# Reshaping a nanobody against an archaeal proteasome assembly chaperone

The target is a proteasome assembly chaperone family protein from Thermoproteota, possibly just one domain of it. The binder is a 121-residue nanobody, numbered sequentially along its chain rather than by an antibody scheme.

Target sequence: MSYRPIYEEEYDGLVYLEYKQVRVEKPSFMILGLPDAGLVGVIASTHLVRTLGMEEYGGIDSPKLMPPIAVINKGAPRPPLRLFHKDNIIVLVAETAIPPAAINTLSEFIIEYARRMSIDYLVSIVGLAAPNRLEIEKPSVYWLASSDEAKSLAEKLGVKMMNDGYLVGPYALVLKEAVRKRVNNLILLAEAFMDFPDPEAAAAVLQVLSKAIGKEVDVKKLLEEAEMIRLRMKELMKQTRQALSEMRRGYEYQPPLLYT

Starting design: QVQLVESGGGLVQAGGSLRLSCAASGYTSSLKIVGWFRQAPGKEREGVAAMFDFSGGTLYADSVKGRFTISRDKGKNTVYLQMDSLKPEDTATYYCAAGTSSSLLSGFSHWGQGTQVTVSS

The starting design meets the target with CDR2, CDR3 and part of its framework. In CDR2, F52, F54 and S55 gather around the target's helical E227, while L59 lies against target L134, F193 and F196. In CDR3, L104 and L105 both reach target E200. The binder's F37, A50 and F108 sit against target L134 or E135.

All structures and binding outcomes here are computed estimates, and none has been measured. Each trial modifies the running best and is compared with it.

## Trial 1: F54L, S102G, L105A

The binder's F54 rests against target E227 and M228. S102 touches E227 and hydrogen-bonds through its backbone to R230, and L105 contacts K138, E200 and L223. In the prediction, these swaps seem to help binding, and all three carry forward.

L54 keeps both neighbors and adds a backbone hydrogen bond to E227. G102 retains the bond to R230, and A105 touches only L223. The binder gives up S55's side-chain bond to E227 and K65's salt bridge to target D195. Smaller side chains may let the loops settle closer, though no single swap can take the credit.

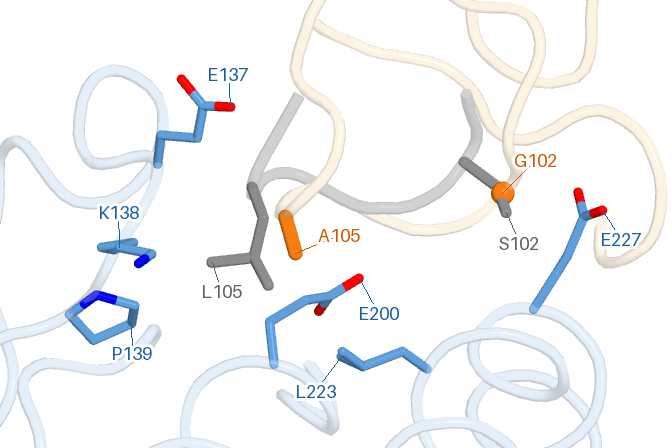
L105A and S102G near target K138, E200, L223 and E227, with old side chains gray, new ones orange and target residues blue. Each close-up shows one of several predicted models, with close polar atoms joined by dashes; the discussion ignores those that don't recur across predictions.

## Trial 2: F52L, S103D, F108W

The binder's F52 lies against target F196, E227 and R230. S103 hydrogen-bonds to E200 and touches L223, while F108 grazes L134. With these swaps, the model suggests, the binder may well bind far less avidly.

No reliable bound arrangement emerges, so there are no new contacts to read. An aspartate facing E200 could be repelled, and leucine may cover less of F52's site.

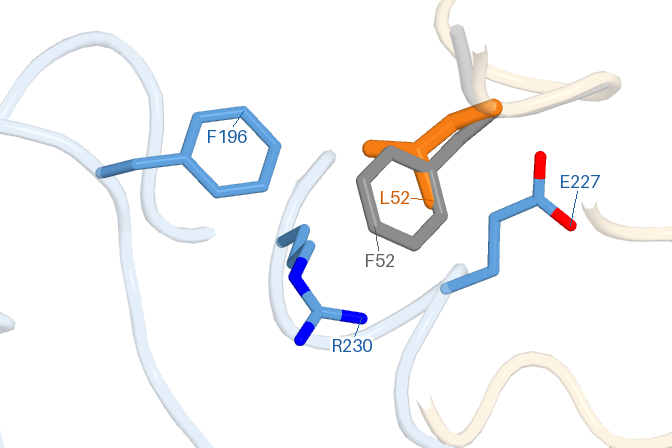
F52L beside target F196, E227 and R230.

## Trial 3: D53K

D53, in CDR2, makes a backbone hydrogen bond to target E227. When lysine is tried here, binding holds steady, per the model, and the running best stays.

K53 only brushes E227. Reversing the charge near a glutamate might look attractive, but no salt bridge forms, probably because the side chain is poorly placed to make one.

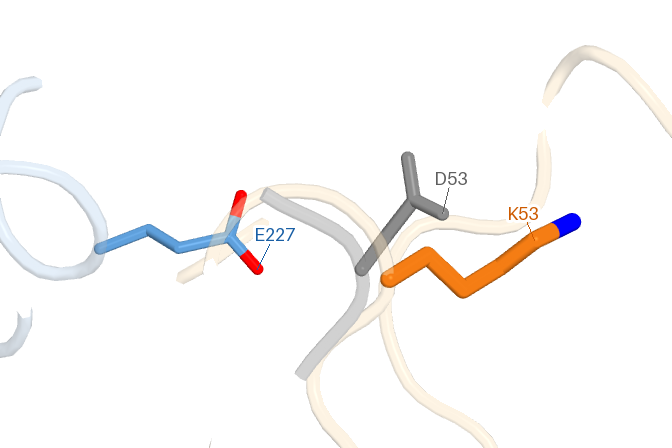
D53K beside target E227.

## Trial 4: D53E, T58K, L59D

The binder's D53 bonds to target E227, T58 skims F196, and L59 sits against F193 and F196. The computed call on these swaps is unfavorable.

E53 and K58 make only glancing contact, while D59 remains against both rings. The binder's A50 also loses target L134, and A105 loses L223. A likely cost is that aspartate sheds water to sit beside phenylalanines, which offer its charge no partner.

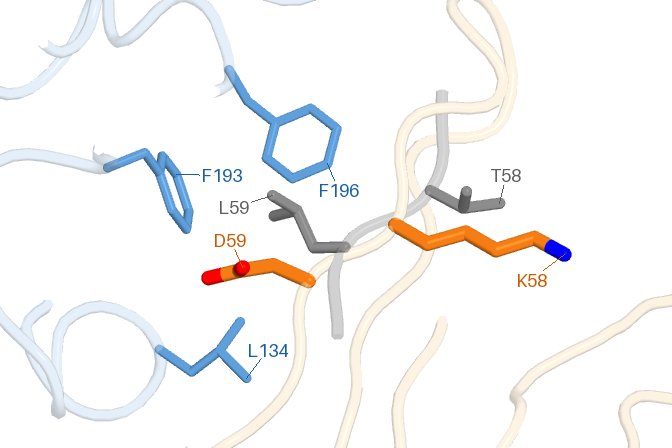
L59D and T58K near target L134, F193 and F196.

## Trial 5: A105R

A105, in CDR3, touches target L223. With arginine here, predicted binding comes out weaker than for the running best.

R105 still meets L223 but gains no salt bridge, despite nearby glutamates. The site may have trouble accommodating a long, charged side chain.

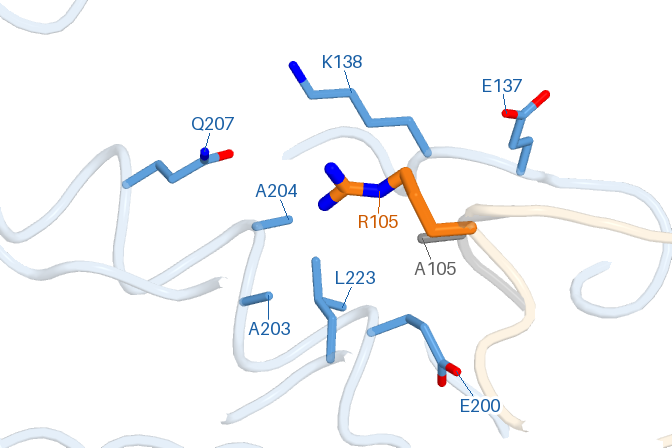
A105R among target E137, K138, E200, Q207 and L223.

## Trial 6: F52E, L59Y, F108R

The binder's F52 contacts target F196, E227 and R230, L59 contacts F193 and F196, and F108 lightly touches L134. As modelled, the swaps seem to hurt binding.

E52 forms a salt bridge with R230, but it leaves F196 and sits near the like charge of E227. Y59 trades F196 for L134 and a hydrogen bond to the backbone of target P131. R108 finds no lasting partner. CDR3 also rearranges, with G102 releasing R230 and L104 releasing F193. The new polar bonds apparently cannot make up for the lost hydrophobic contact.

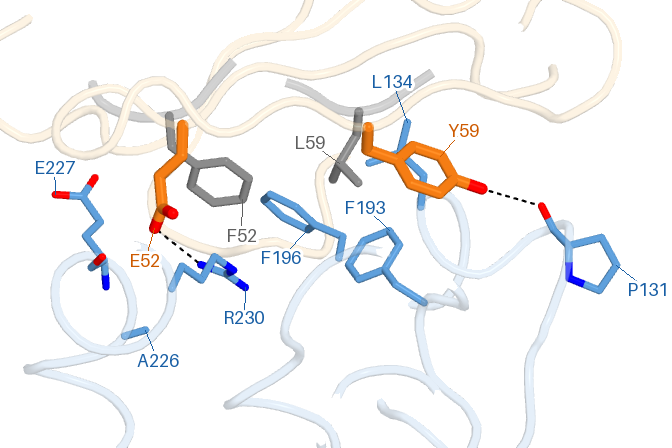
F52E and L59Y near target P131, L134, F193, F196, E227 and R230.

## Trial 7: G102K

G102, in CDR3, hydrogen-bonds through its backbone to target R230. With lysine here, the model suggests, the binder may well bind less avidly.

K102 leans on E227 without forming a salt bridge, and both the R230 bond and A105's contact with L223 disappear. Serine and glycine each allow that bond, so a long side chain may push the backbone out of position.

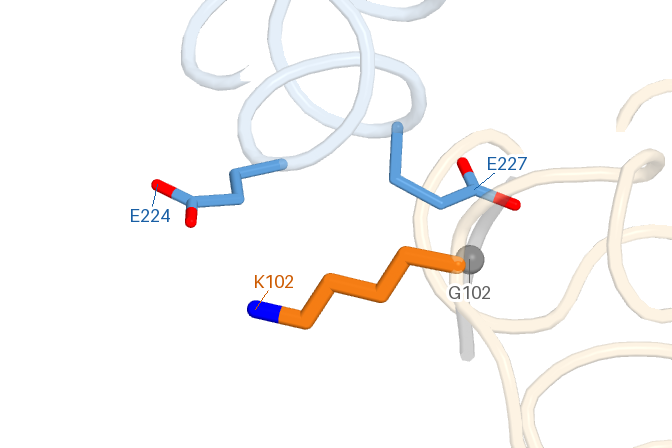
G102K near target E224 and E227.

## Trial 8: G57A

G57, in CDR2, just brushes target F196. With alanine tried in its place, binding is roughly level, per the model, and the swap is not kept.

The added methyl group rests on F196, while A105 loses L223. The small gain and loss may cancel.

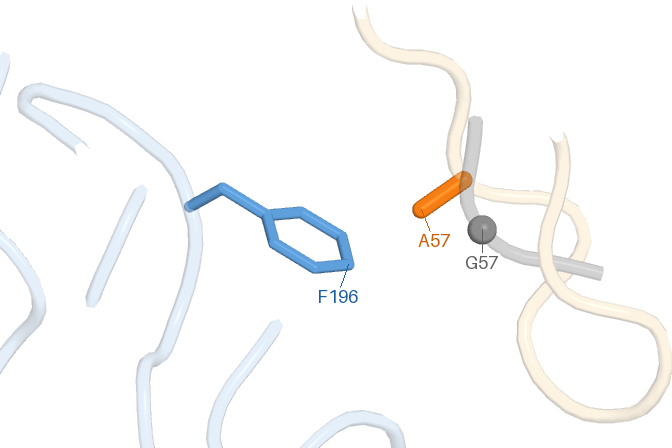
G57A beside target F196.

## Trial 9: G99T

G99, near the start of CDR3, has no persistent contact with the target. The computed call on threonine is strongly favorable, and this design becomes the running best.

T99 has no persistent target contact either. Elsewhere, the binder's F37 now meets target L134, and S55 gains a backbone hydrogen bond to K234. The effect looks indirect: threonine is branched and much less flexible than glycine, so it may hold CDR3 in a shape that seats the whole binder better.

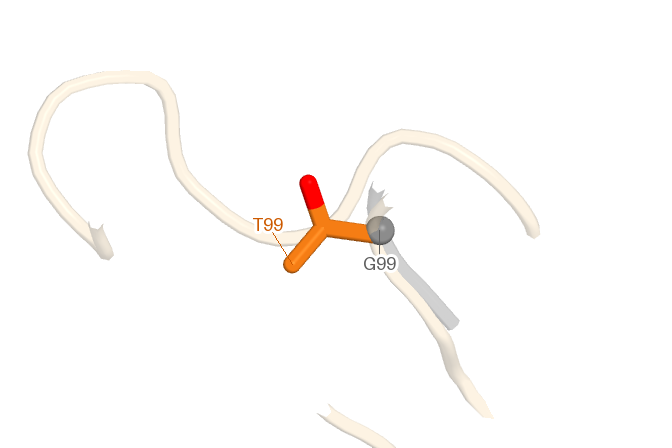
G99T, with no target residue close enough to be drawn.

## Trial 10: T58I, L59M, L104K

The binder's T58 grazes target F196, and L59 rests on F193 and F196. L104 lies against F193 and E200 and makes a backbone hydrogen bond to E200. With these swaps, predicted binding comes out far weaker than for the running best.

I58 drifts out of contact, and M59 keeps both rings. K104 adds hydrogen bonds to the target backbone at R133, L134 and I136, but brings its positive charge close to R133. Meanwhile F37 loses L134, L54 its bond to E227, and S55 its bond to K234. Repulsion and the cost of burying lysine could be unsettling the wider interface.

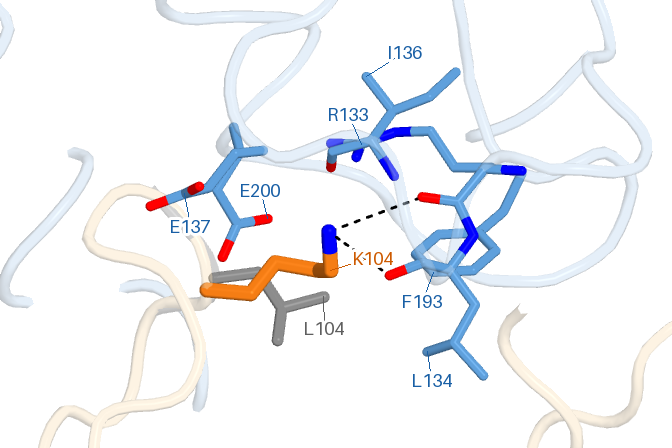
L104K among target R133, L134, I136, F193 and E200.

## Trial 11: F52W, S55H, A105R

The binder's F52 sits against target F196, E227 and R230. S55 touches R230 and L231 and makes backbone bonds to E227 and K234, while A105 touches L223. In the prediction, these swaps seem to hurt binding badly.

The model cannot place the binder with confidence. All three side chains grow, so crowding is plausible, and A105R is already unfavorable alone in trial 5.

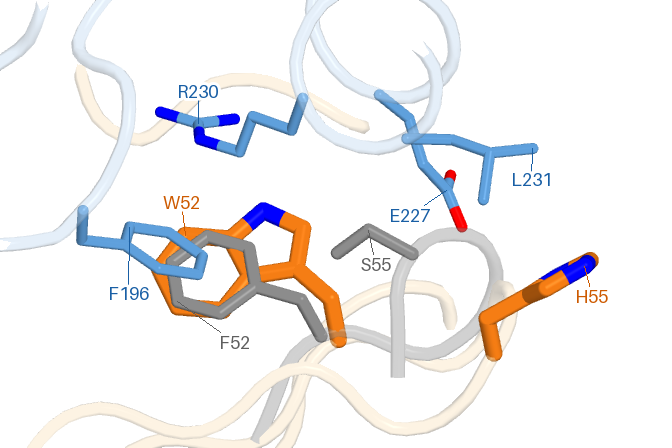
S55H and F52W near target F196, E227, R230 and L231.

## Trial 12: A50L, F52W, A105L

The binder's A50 touches target L134, F52 spans F196, E227 and R230, and A105 meets L223. With these swaps, the binder may well bind much less avidly, going by the model.

Its position on the target becomes uncertain. The swaps are all hydrophobic but all larger, which suggests that fit limits what these sites accept.

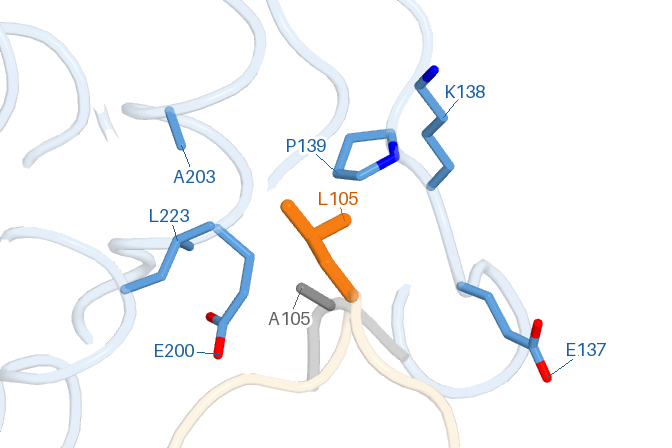
A105L near target E137, K138, E200 and L223.

## Trial 13: F52Y, L54H, A105E

The binder's F52 contacts target F196, E227 and R230. L54 rests on E227 and M228, with a backbone bond to E227, and A105 touches L223. When these swaps are tried, binding drops sharply, per the model.

No dependable complex is predicted. Each swap adds polarity to a nonpolar side chain at the interface, and E105 could be repelled by target E200, but their effects cannot be separated.

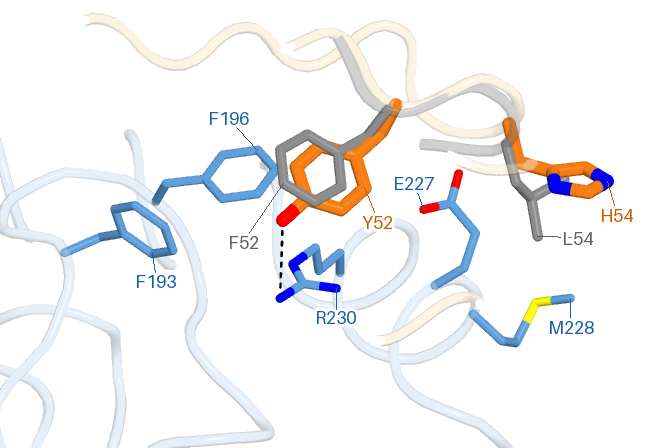
F52Y and L54H near target F193, F196, E227, M228 and R230.

## Trial 14: A105L

The binder's A105 touches target L223, and this swap alone restores the starting leucine. The computed call is unfavorable.

L105 gains no further partner, and L54 loses its backbone bond to E227. Since both leucine and arginine fare worse than alanine, size probably matters here more than charge.

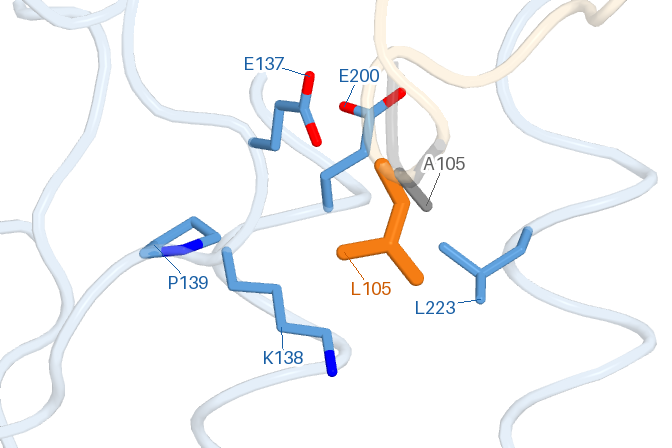
A105L beside target E137, K138, P139, E200 and L223.

## Trial 15: I33M, L59F, G107I

I33, in CDR1, has no regular target contact. L59 lies against target F193 and F196, and G107, in CDR3, skims E137. With these swaps, predicted binding comes out much weaker than for the running best.

The bound arrangement is too uncertain for contacts to explain why. Isoleucine might distort the loop at 107, or phenylalanine might crowd the target's rings.

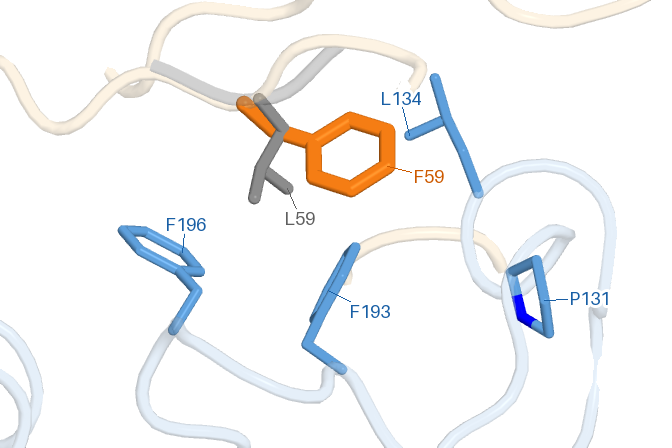
L59F near target P131, L134, F193 and F196.

## Trial 16: F108M

F108, in CDR3, rests against target L134. As modelled, methionine here seems to hurt binding.

M108 keeps no consistent contact with the target. A broad, rigid ring probably holds its place against L134 better than a flexible chain does.

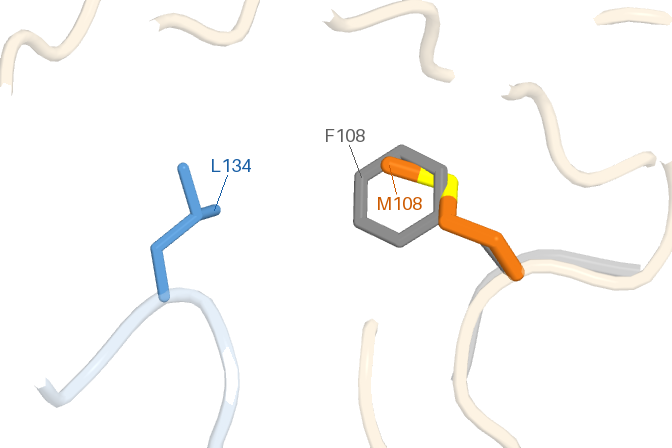
F108M beside target L134.

## Trial 17: F52I, L59F, L104M

The binder's F52 meets target F196, E227 and R230, L59 meets F193 and F196, and L104 meets F193 and E200. With these swaps, the model suggests, the binder may well bind far less avidly.

F59 and M104 keep their predecessors' contacts and add L134, but I52 only grazes F193 and R230. Both L54 and S55 lose their backbone bonds to E227, although S55 gains a side-chain bond to K234. Losing the ring at 52 may loosen CDR2 from the helix.

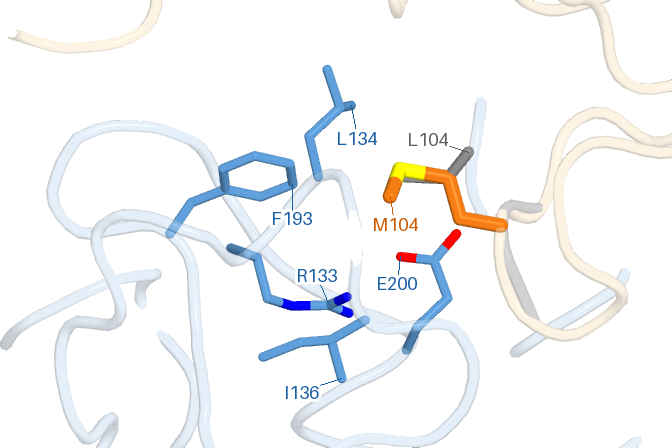
L104M among target R133, L134, I136, F193 and E200.

## The final design

The overall best is the design from trial 9, carrying F54L, G99T, S102G and L105A. It is predicted to bind far better than the starting design, with a confidently modelled interface.

Final design: QVQLVESGGGLVQAGGSLRLSCAASGYTSSLKIVGWFRQAPGKEREGVAAMFDLSGGTLYADSVKGRFTISRDKGKNTVYLQMDSLKPEDTATYYCAATTSGSLASGFSHWGQGTQVTVSS

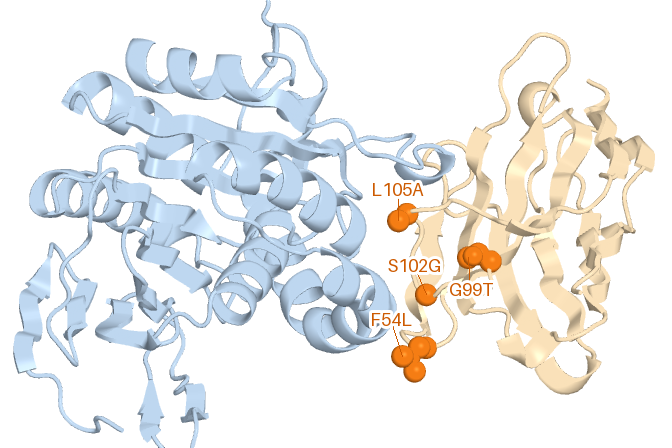
The whole final complex, with the target pale blue, the binder pale orange and the side chains that differ from the start as orange spheres.

## What this target wants from a binder

The predictions favor nonpolar cover for target L134, F193 and F196. The binder's F37, A50 and F108 surround L134, while F52, L59 and L104 cover the two rings. A single swap supports phenylalanine at 108. Every design that replaces F52, L59 or L104 fares worse, though always with other swaps present.

At the target's charged residues, the predictions favor hydrogen bonds made largely by the binder's backbone: L54 and S55 to E227, S55 to K234, G102 to R230, and L104 to E200, joined there by the side chain of S103. Small residues suit positions 102 and 105. Threonine at 99 gives the largest predicted gain from a single swap, probably by shaping CDR3, while 53 and 57 tolerate lysine and alanine respectively.

The predictions argue against bulk at 102 or 105, charges on the hydrophobic patch, and adding lysine or arginine merely because a target glutamate is close.